Residue replacements in a nanobody modelled against an antibiotic biosynthesis monooxygenase

The target is an antibiotic biosynthesis monooxygenase from Chloroflexota, or possibly one domain of it. Its site combines helical surfaces, a loop and neighbouring strands. All structures and outcomes here are computed, and binding has not been measured.

Target sequence: MPAYGCYVKFTTQPGQRDALVEHLLSAAAFIEKAAGCELYIINTSPTEPESVWVTEVWRSQEEHDASLTIEGAQAAIKQVLPLLAGSPEKIDVLPVGGKGLSLA

Starting nanobody (VHH) sequence: QVQLVESGGSLVQPGGSLRLSCAASGRIFNLLAIGWFRQAPGKEREFVAAIESSDGRTNYADSAKGRFTLSRDNTKNTVYLQMNSLKPDDTAVYYCAALFYWGSRRNVKLPLYWGQGTQVTVSS

Computed backbone of the complex, before any changes:
Amino acid sequence: MPAYGCYVKFTTQPGQRDALVEHLLSAAAFIEKAAGCELYIINTSPTEPESVWVTEVWRSQEEHDASLTIEGAQAAIKQVLPLLAGSPEKIDVLPVGGKGLSLA
Amino acid sequence: QVQLVESGGSLVQPGGSLRLSCAASGRIFNLLAIGWFRQAPGKEREFVAAIESSDGRTNYADSAKGRFTLSRDNTKNTVYLQMNSLKPDDTAVYYCAALFYWGSRRNVKLPLYWGQGTQVTVSS
């Protein structure tokens, strides 16, 4: 099964960027225990103070999708939604290799 | 705060039509997909149809295709479910839901918020 990756862009309400980062870092600690997560990096933008990017790599699409239904996932999403100015944007990619990943 | 208010449930004869309405708060209407689930007595709640906020794309369960149509009124923050050619099997409580669509192909539908439900009864 091919690996799955994505770049997710969140745009927050004014003044909410750091609150979003805090929630995403808490989710990343939880996601680190999820089956198939290979990479989950939270990034801020040097030029856009309301933008937060997440870089993700998963062993499969199915494992990524399953992570959204685990205990606590809906509650975590509900905590993030009030901070957002709009729906998150996502760019899907198919990782083929590189440093920092173990795609055996 | 999140509010979803359904209306329009009624008793109708087989072959009849009914329009359900779901009024949503402005943040929910613009952030999440708005859709409908239904629950018949003794059965699990099942997906019926939903319309996305971002591009107006609709998704219908097989049982709804060809008979049910979603539409949006952005001035009233309201989604409508037009139900035609109703059958006794459509009898259920219909719930409006606000859904987070995600996943690798936007195939994970997470119903985050629910309305209180409106009863639709189809019988002679």

Numbering is sequential along each chain. The site includes target residues H64, D65, L68, Q74, I77, K78, L81 and P82 in helices, L84 to P88 in the loop, and E89, K90 and D92 in a strand. The binder approaches mainly through its first and third complementarity-determining regions (CDR1 and CDR3). Replacements always refer to the binder, and the starting sequence is initially the best design so far.

1. The variant bearing L32->M + W102->Y is predicted to engage the target less tightly than the starting design and is set aside. In CDR1, methionine keeps the leucine's contact with target L81. In CDR3, W102 lies against target V8, L68, P88 and K90, whereas tyrosine only grazes K90. The smaller ring may cover this largely nonpolar patch poorly, although the replacements are not separated.

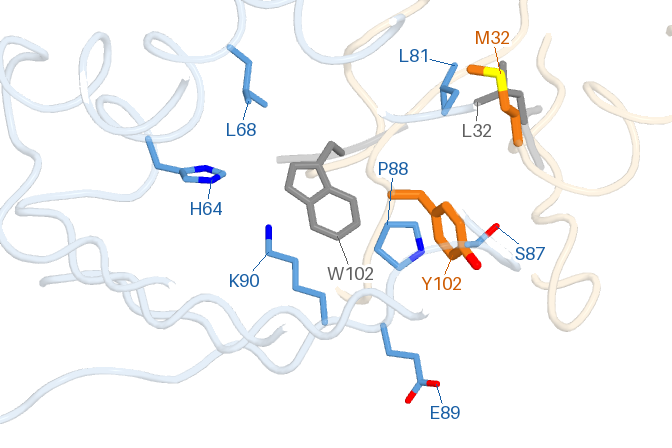
W102->Y + L32->M near target L68, L81, P88 and K90, with old side chains gray, new ones orange and target residues blue. In every panel, a dashed line is a polar contact in that particular model; the text goes by what most predictions agree on, which may be fewer bonds.

2. With L31->Y + L110->Y, predicted binding is greatly diminished. Before replacement, L31 in CDR1 rests on target G86 and hydrogen-bonds through its backbone to S87, while L110 in CDR3 skims target L68, T69, Q74 and I77. The variant cannot be placed reliably, so crowding by either ring is only a possibility.

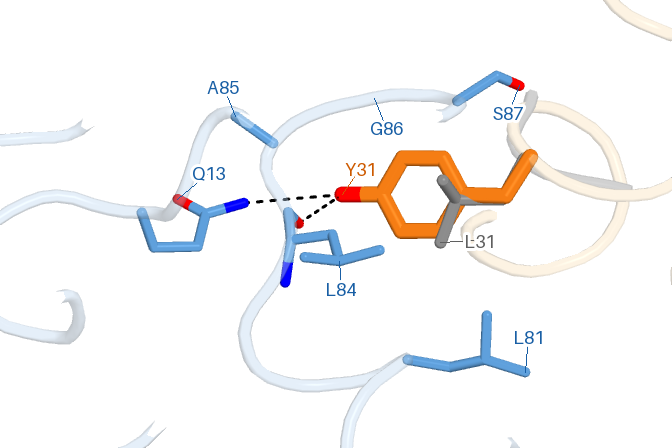
L31->Y beside target L81, G86 and S87.

3. For predicted binding, P111->R + L112->F in CDR3 is strongly detrimental. P111 lightly touches target Q74, and L112 lies against Q74 and K78, with a backbone hydrogen bond to the latter. No dependable complex emerges. Losing proline's rigidity or enlarging the leucine could disturb the fit along this helix.

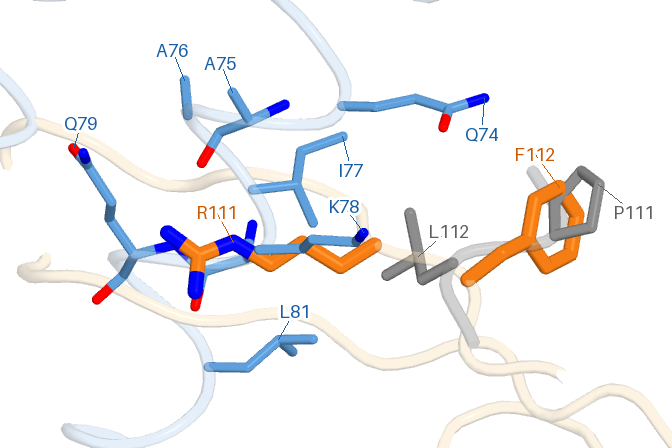
L112->F + P111->R near target Q74, I77 and K78, with the variant laid onto the earlier design's pose.

4. Introducing S53->G into CDR2 improves the predicted grip on the target, and this variant becomes the best design so far. The serine only brushes target S87, and glycine makes no lasting contact. Binder R27 also stops resting against target P82. These contacts do not explain the gain, though glycine may allow a more comfortable loop conformation.

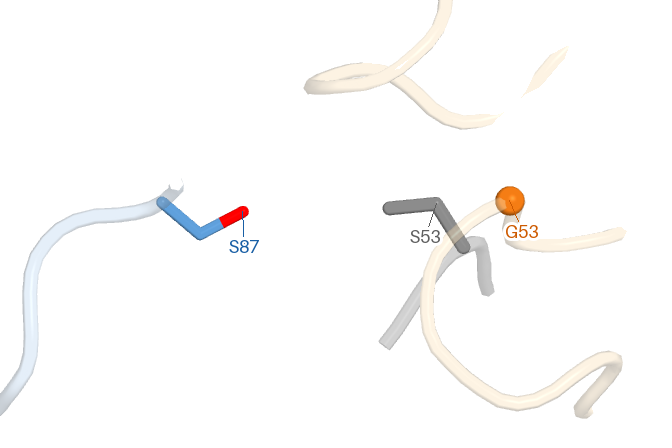
S53->G near target S87.

5. The variant bearing L110->V is expected to bind less tightly than the best design so far and is dropped. In CDR3, leucine contacts target L68, while valine also meets Q74 and I77. Elsewhere, hydrogen bonds rearrange and binder I28 leaves target L81 and P82. The contacts offer no clear cause, and touching more residues need not mean a better fit.

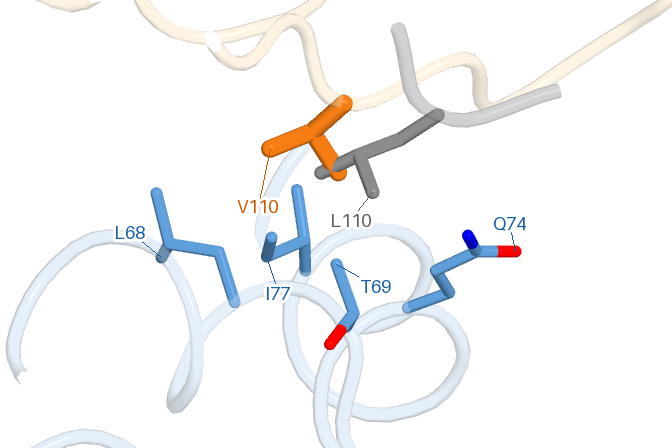
L110->V among target L68, Q74 and I77.

6. With G103->R + V108->I in CDR3, modelled binding is enhanced, and both replacements are carried forward. G103 offers just a backbone hydrogen bond to target K90. Arginine forms a salt bridge with target E89, lies along S87 and E89, and hydrogen-bonds to the S87 backbone, while its own backbone pairs with those of P88 and K90. Binder Y101 also gains a hydrogen bond to target S87. I108 touches target D65 and L68 more lightly than valine does. A positive charge beside the acidic strand residue plausibly helps, but this variant cannot apportion credit.

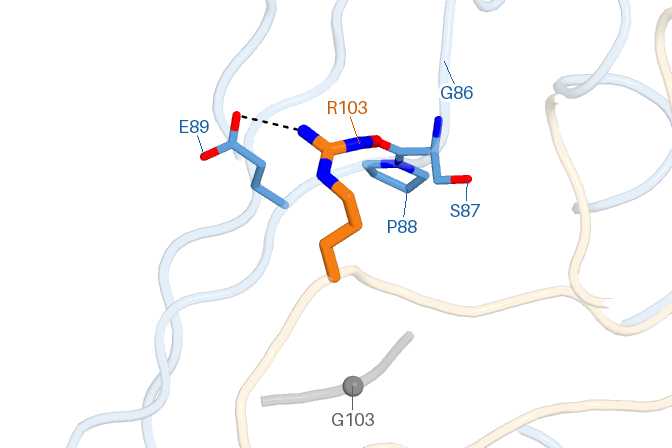
G103->R near target S87, P88 and E89, with the old binder laid onto the new pose.

7. In terms of predicted binding, S104->N + Y113->R in CDR3 is highly detrimental. Asparagine keeps the serine's contact with target K90 and adds both E89 and a hydrogen bond to the K90 backbone. However, binder R103 loses its backbone pairing with K90, and a salt bridge from binder R106 to target D65 gives way to one from binder R105 to target D92. Y113 rests against target K78, but arginine does not, perhaps because like charges repel. Either replacement could be responsible.

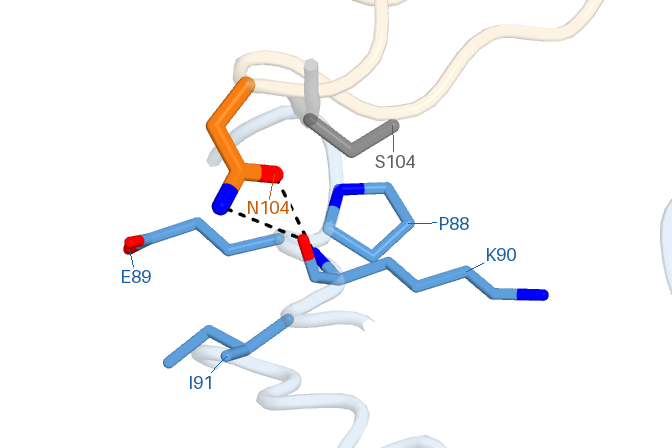
S104->N beside target E89 and K90.

8. Making L32->I + L112->P in the best design so far greatly loosens its predicted grip. L32 contacts target L81, and L112 contacts Q74, I77 and K78, with a backbone hydrogen bond to K78. The variant has no trustworthy placement. Proline restricts the backbone and shortens the side chain, which may spoil this fit, but isoleucine could also contribute.

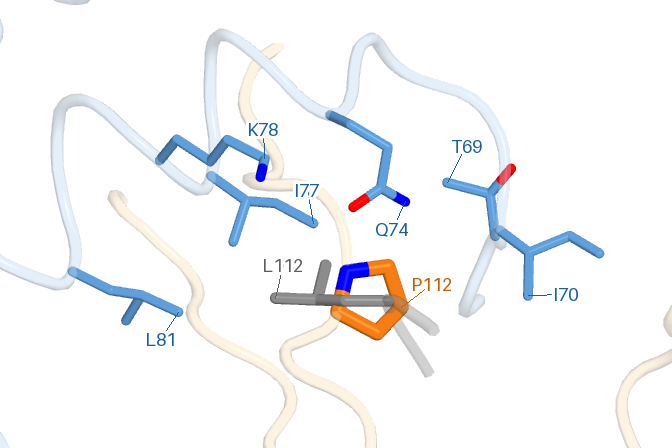
L112->P near target Q74, I77 and K78.

9. The variant bearing L31->W + R103->Y is computed to bind less tightly than the best design so far. Tryptophan preserves the leucine's contacts with target G86 and S87 and extends to L81 and L84. Tyrosine gives up the arginine's E89 salt bridge and backbone pairing, only grazing target K90 and D92. Binder Y101 and W102 also lose target S87 and P88, respectively. The broader CDR1 contact apparently does not offset these CDR3 losses.

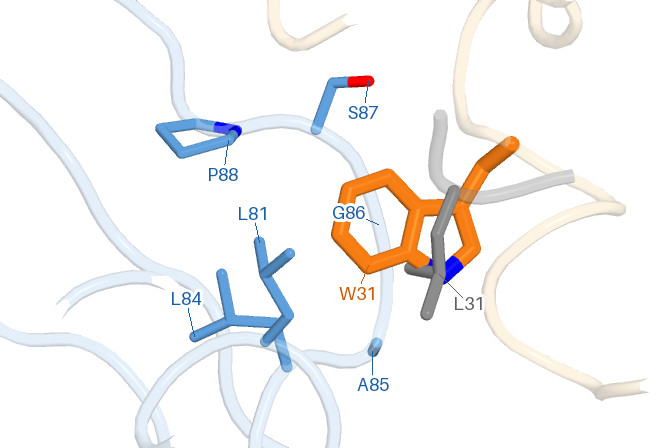
L31->W beside target L81, L84, G86 and S87.

10. With Y101->H + Y113->W in CDR3, predicted binding is diminished. Histidine merely skims target S87 and P88, losing the tyrosine's hydrogen bond to S87, perhaps through its shorter reach. Tryptophan keeps target K78 and adds L81, but binder P111 loses its backbone hydrogen bond to target Q74 and binder L112 leaves I77. The cost could arise at either position.

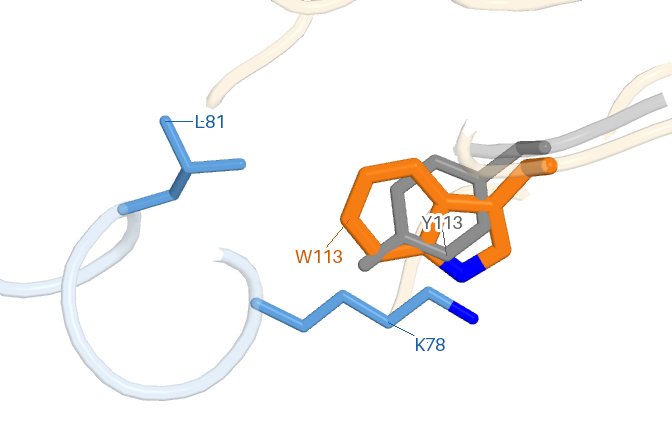
Y113->W beside target K78 and L81.

11. For modelled binding, S104->G + R106->Y in CDR3 is beneficial, giving a new best design so far. R106 contacts target Q61 and forms a salt bridge with D65. Tyrosine instead hydrogen-bonds to target H64 and D65 and nestles among these residues, L68, K90 and D92. A ring with a hydroxyl seems well suited to this mixed polar and nonpolar space between helix and strand. Glycine touches target K90 less than serine does but may help the loop bend, so the credit remains undivided.

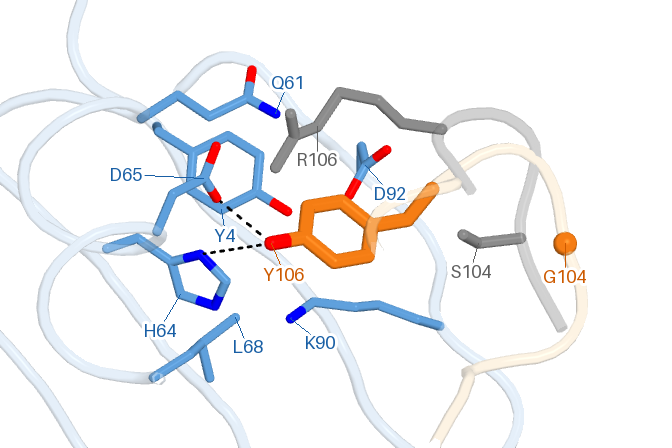
R106->Y + S104->G near target H64, D65, L68, K90 and D92.

12. Introducing Y101->I greatly weakens the predicted hold on the target. Isoleucine has no hydroxyl and loses both the hydrogen bond and the close contact with target S87. Binder R103 also disengages from S87, and binder W102 from target L68. Because this replacement stands alone, it suggests that the tyrosine both grips the target loop and supports its CDR3 neighbours.

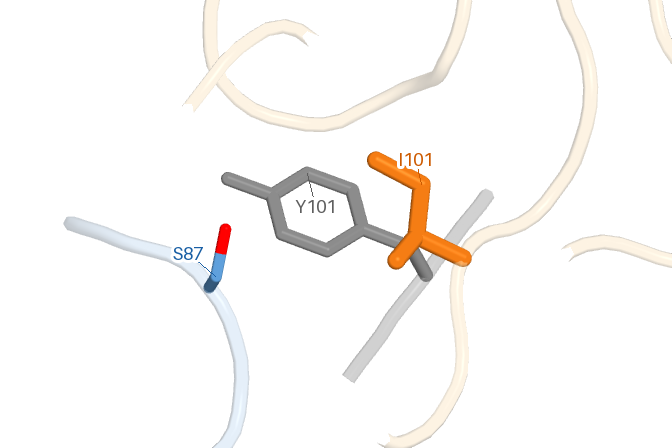
Y101->I near target S87.

13. The variant bearing P111->H is predicted to engage the target far less tightly than the best design so far. Proline's backbone hydrogen-bonds to target Q74, which histidine only brushes. The binder shifts, and despite some new contacts, its Y101 loses target S87 and its W102 loses P88. Proline probably holds CDR3 in a shape that meets helix and loop together.

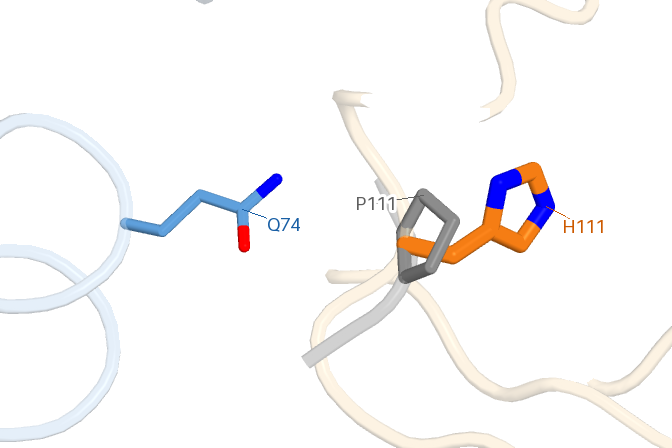
P111->H beside target Q74.

14. With Y101->D + P111->R, expected binding is sharply diminished. Aspartate does not keep the tyrosine's hold on target S87. Arginine loses the proline's bond to target Q74 and instead grazes S87, as the binder adopts a different orientation. This agrees with the separate losses at both positions.

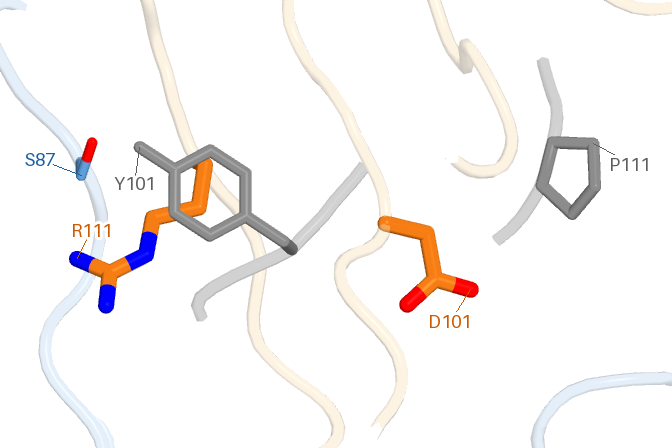
Y101->D + P111->R near target S87.

15. As far as predicted binding goes, R27->P + I108->V is about neutral, and the best design so far is retained. Proline in CDR1 loses the arginine's hydrogen bond to the backbone of target P82. In CDR3, isoleucine's contact with target D65 becomes a light touch on D65 and L68. Both interactions appear dispensable, unless the effects cancel.

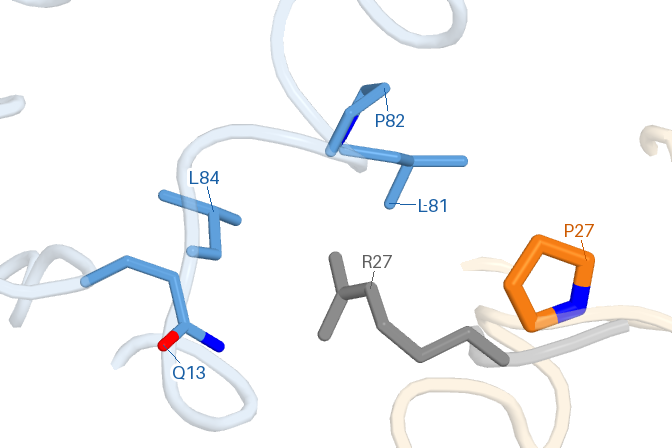
R27->P near target L81, P82 and L84.

16. Adding R103->N + Y113->R to the best design so far greatly loosens its modelled grip. The replacements remove the charge that pairs with target E89 and swap the ring beside target K78 for a positive group. Both are plausible liabilities, but the complex is too uncertain to reveal new contacts.

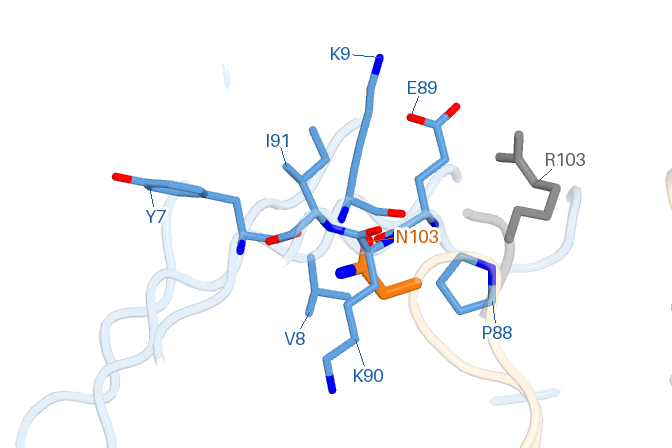
R103->N near target P88, E89 and K90, with the variant laid onto the earlier design's pose.

17. The variant bearing F100->W + R103->N in CDR3 is expected to bind far less tightly than the best design so far. Tryptophan meets the same target residues as phenylalanine, namely I77, L81 and P88. Asparagine only skims P88 and K90, losing the arginine's salt bridge and hydrogen bonds, and binder Y101 loses its bond to target S87. This points toward position 103, though a cost from the larger ring is not excluded.

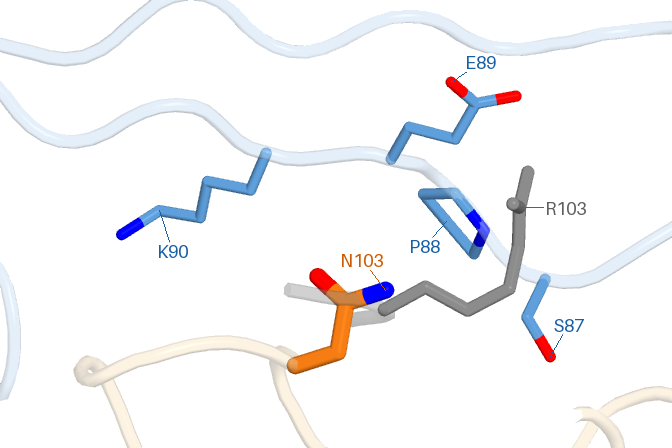
R103->N beside target S87, P88, E89 and K90.

18. With I108->V alone, predicted binding is essentially preserved, and the best design so far is unchanged. Valine again exchanges the contact with target D65 for a lighter touch on D65 and L68. This tolerance suggests that G103->R supplies the gain in variant 6, and that R27->P costs little in variant 15.

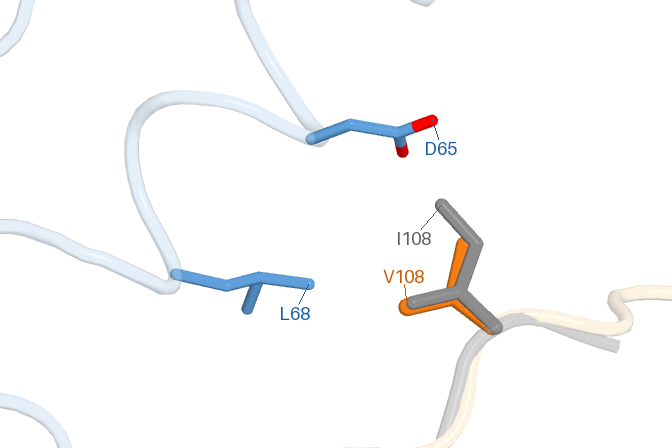
I108->V near target D65 and L68.

19. For computed binding, P111->L + L112->Y is strongly detrimental. The original pair lies along target Q74, I77 and K78, with backbone hydrogen bonds to Q74 and K78, whereas the variant yields no reliable arrangement. Loss of proline may suffice, given variant 13, so the effect of tyrosine is unresolved.

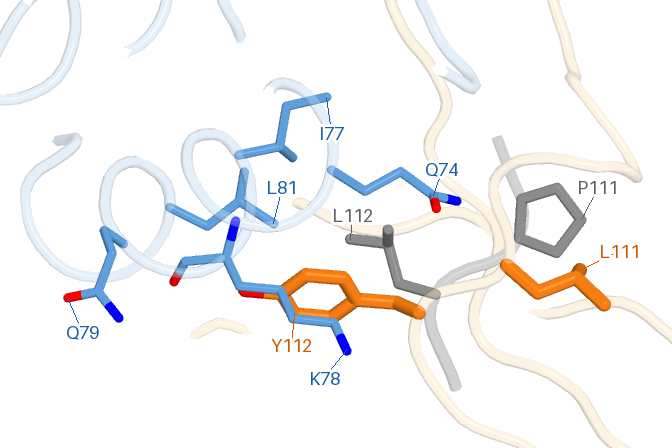
L112->Y + P111->L near target Q74, I77 and K78.

The overall best design is variant 11, which carries S53->G + G103->R + S104->G + R106->Y + V108->I. Its interface is modelled with confidence, and it is predicted to bind far better than the starting design.

Final sequence: QVQLVESGGSLVQPGGSLRLSCAASGRIFNLLAIGWFRQAPGKEREFVAAIEGSDGRTNYADSAKGRFTLSRDNTKNTVYLQMNSLKPDDTAVYYCAALFYWRGRYNIKLPLYWGQGTQVTVSS

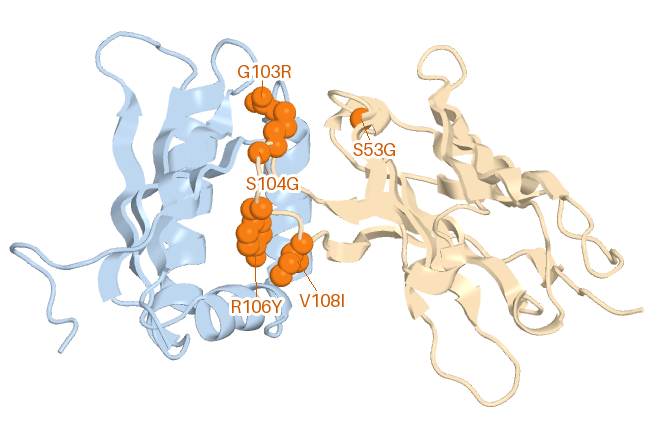
The final complex, with the target pale blue, the binder pale orange and side chains that differ from the start as orange spheres.

Against this target, the predictions favor a CDR3 that spans the helices, loop and strand. At the loop and strand, they favor tyrosine at binder position 101 for target S87, and arginine at 103 for target E89 and the adjoining backbone. Tyrosine at 106, tested together with glycine at 104, fits beside target H64, D65 and L68. Proline at 111 and leucine at 110 are preferred along the helices, as is glycine at 53 in CDR2.

Nonpolar contact comes from binder F100, W102, L112 and Y113 over target L68, I77, K78, L81 and P88, supported by binder L31 and L32. These positions are varied only in pairs, so their individual requirements are less certain. Positions 27 and 108 appear tolerant of the replacements tried. The predictions argue against removing Y101 or P111 and, with less direct evidence, against neutralizing R103, shrinking W102 or placing a positive charge at 113 beside target K78. Extra contacts tend not to pay when the hold on target S87 and the neighbouring strand is lost.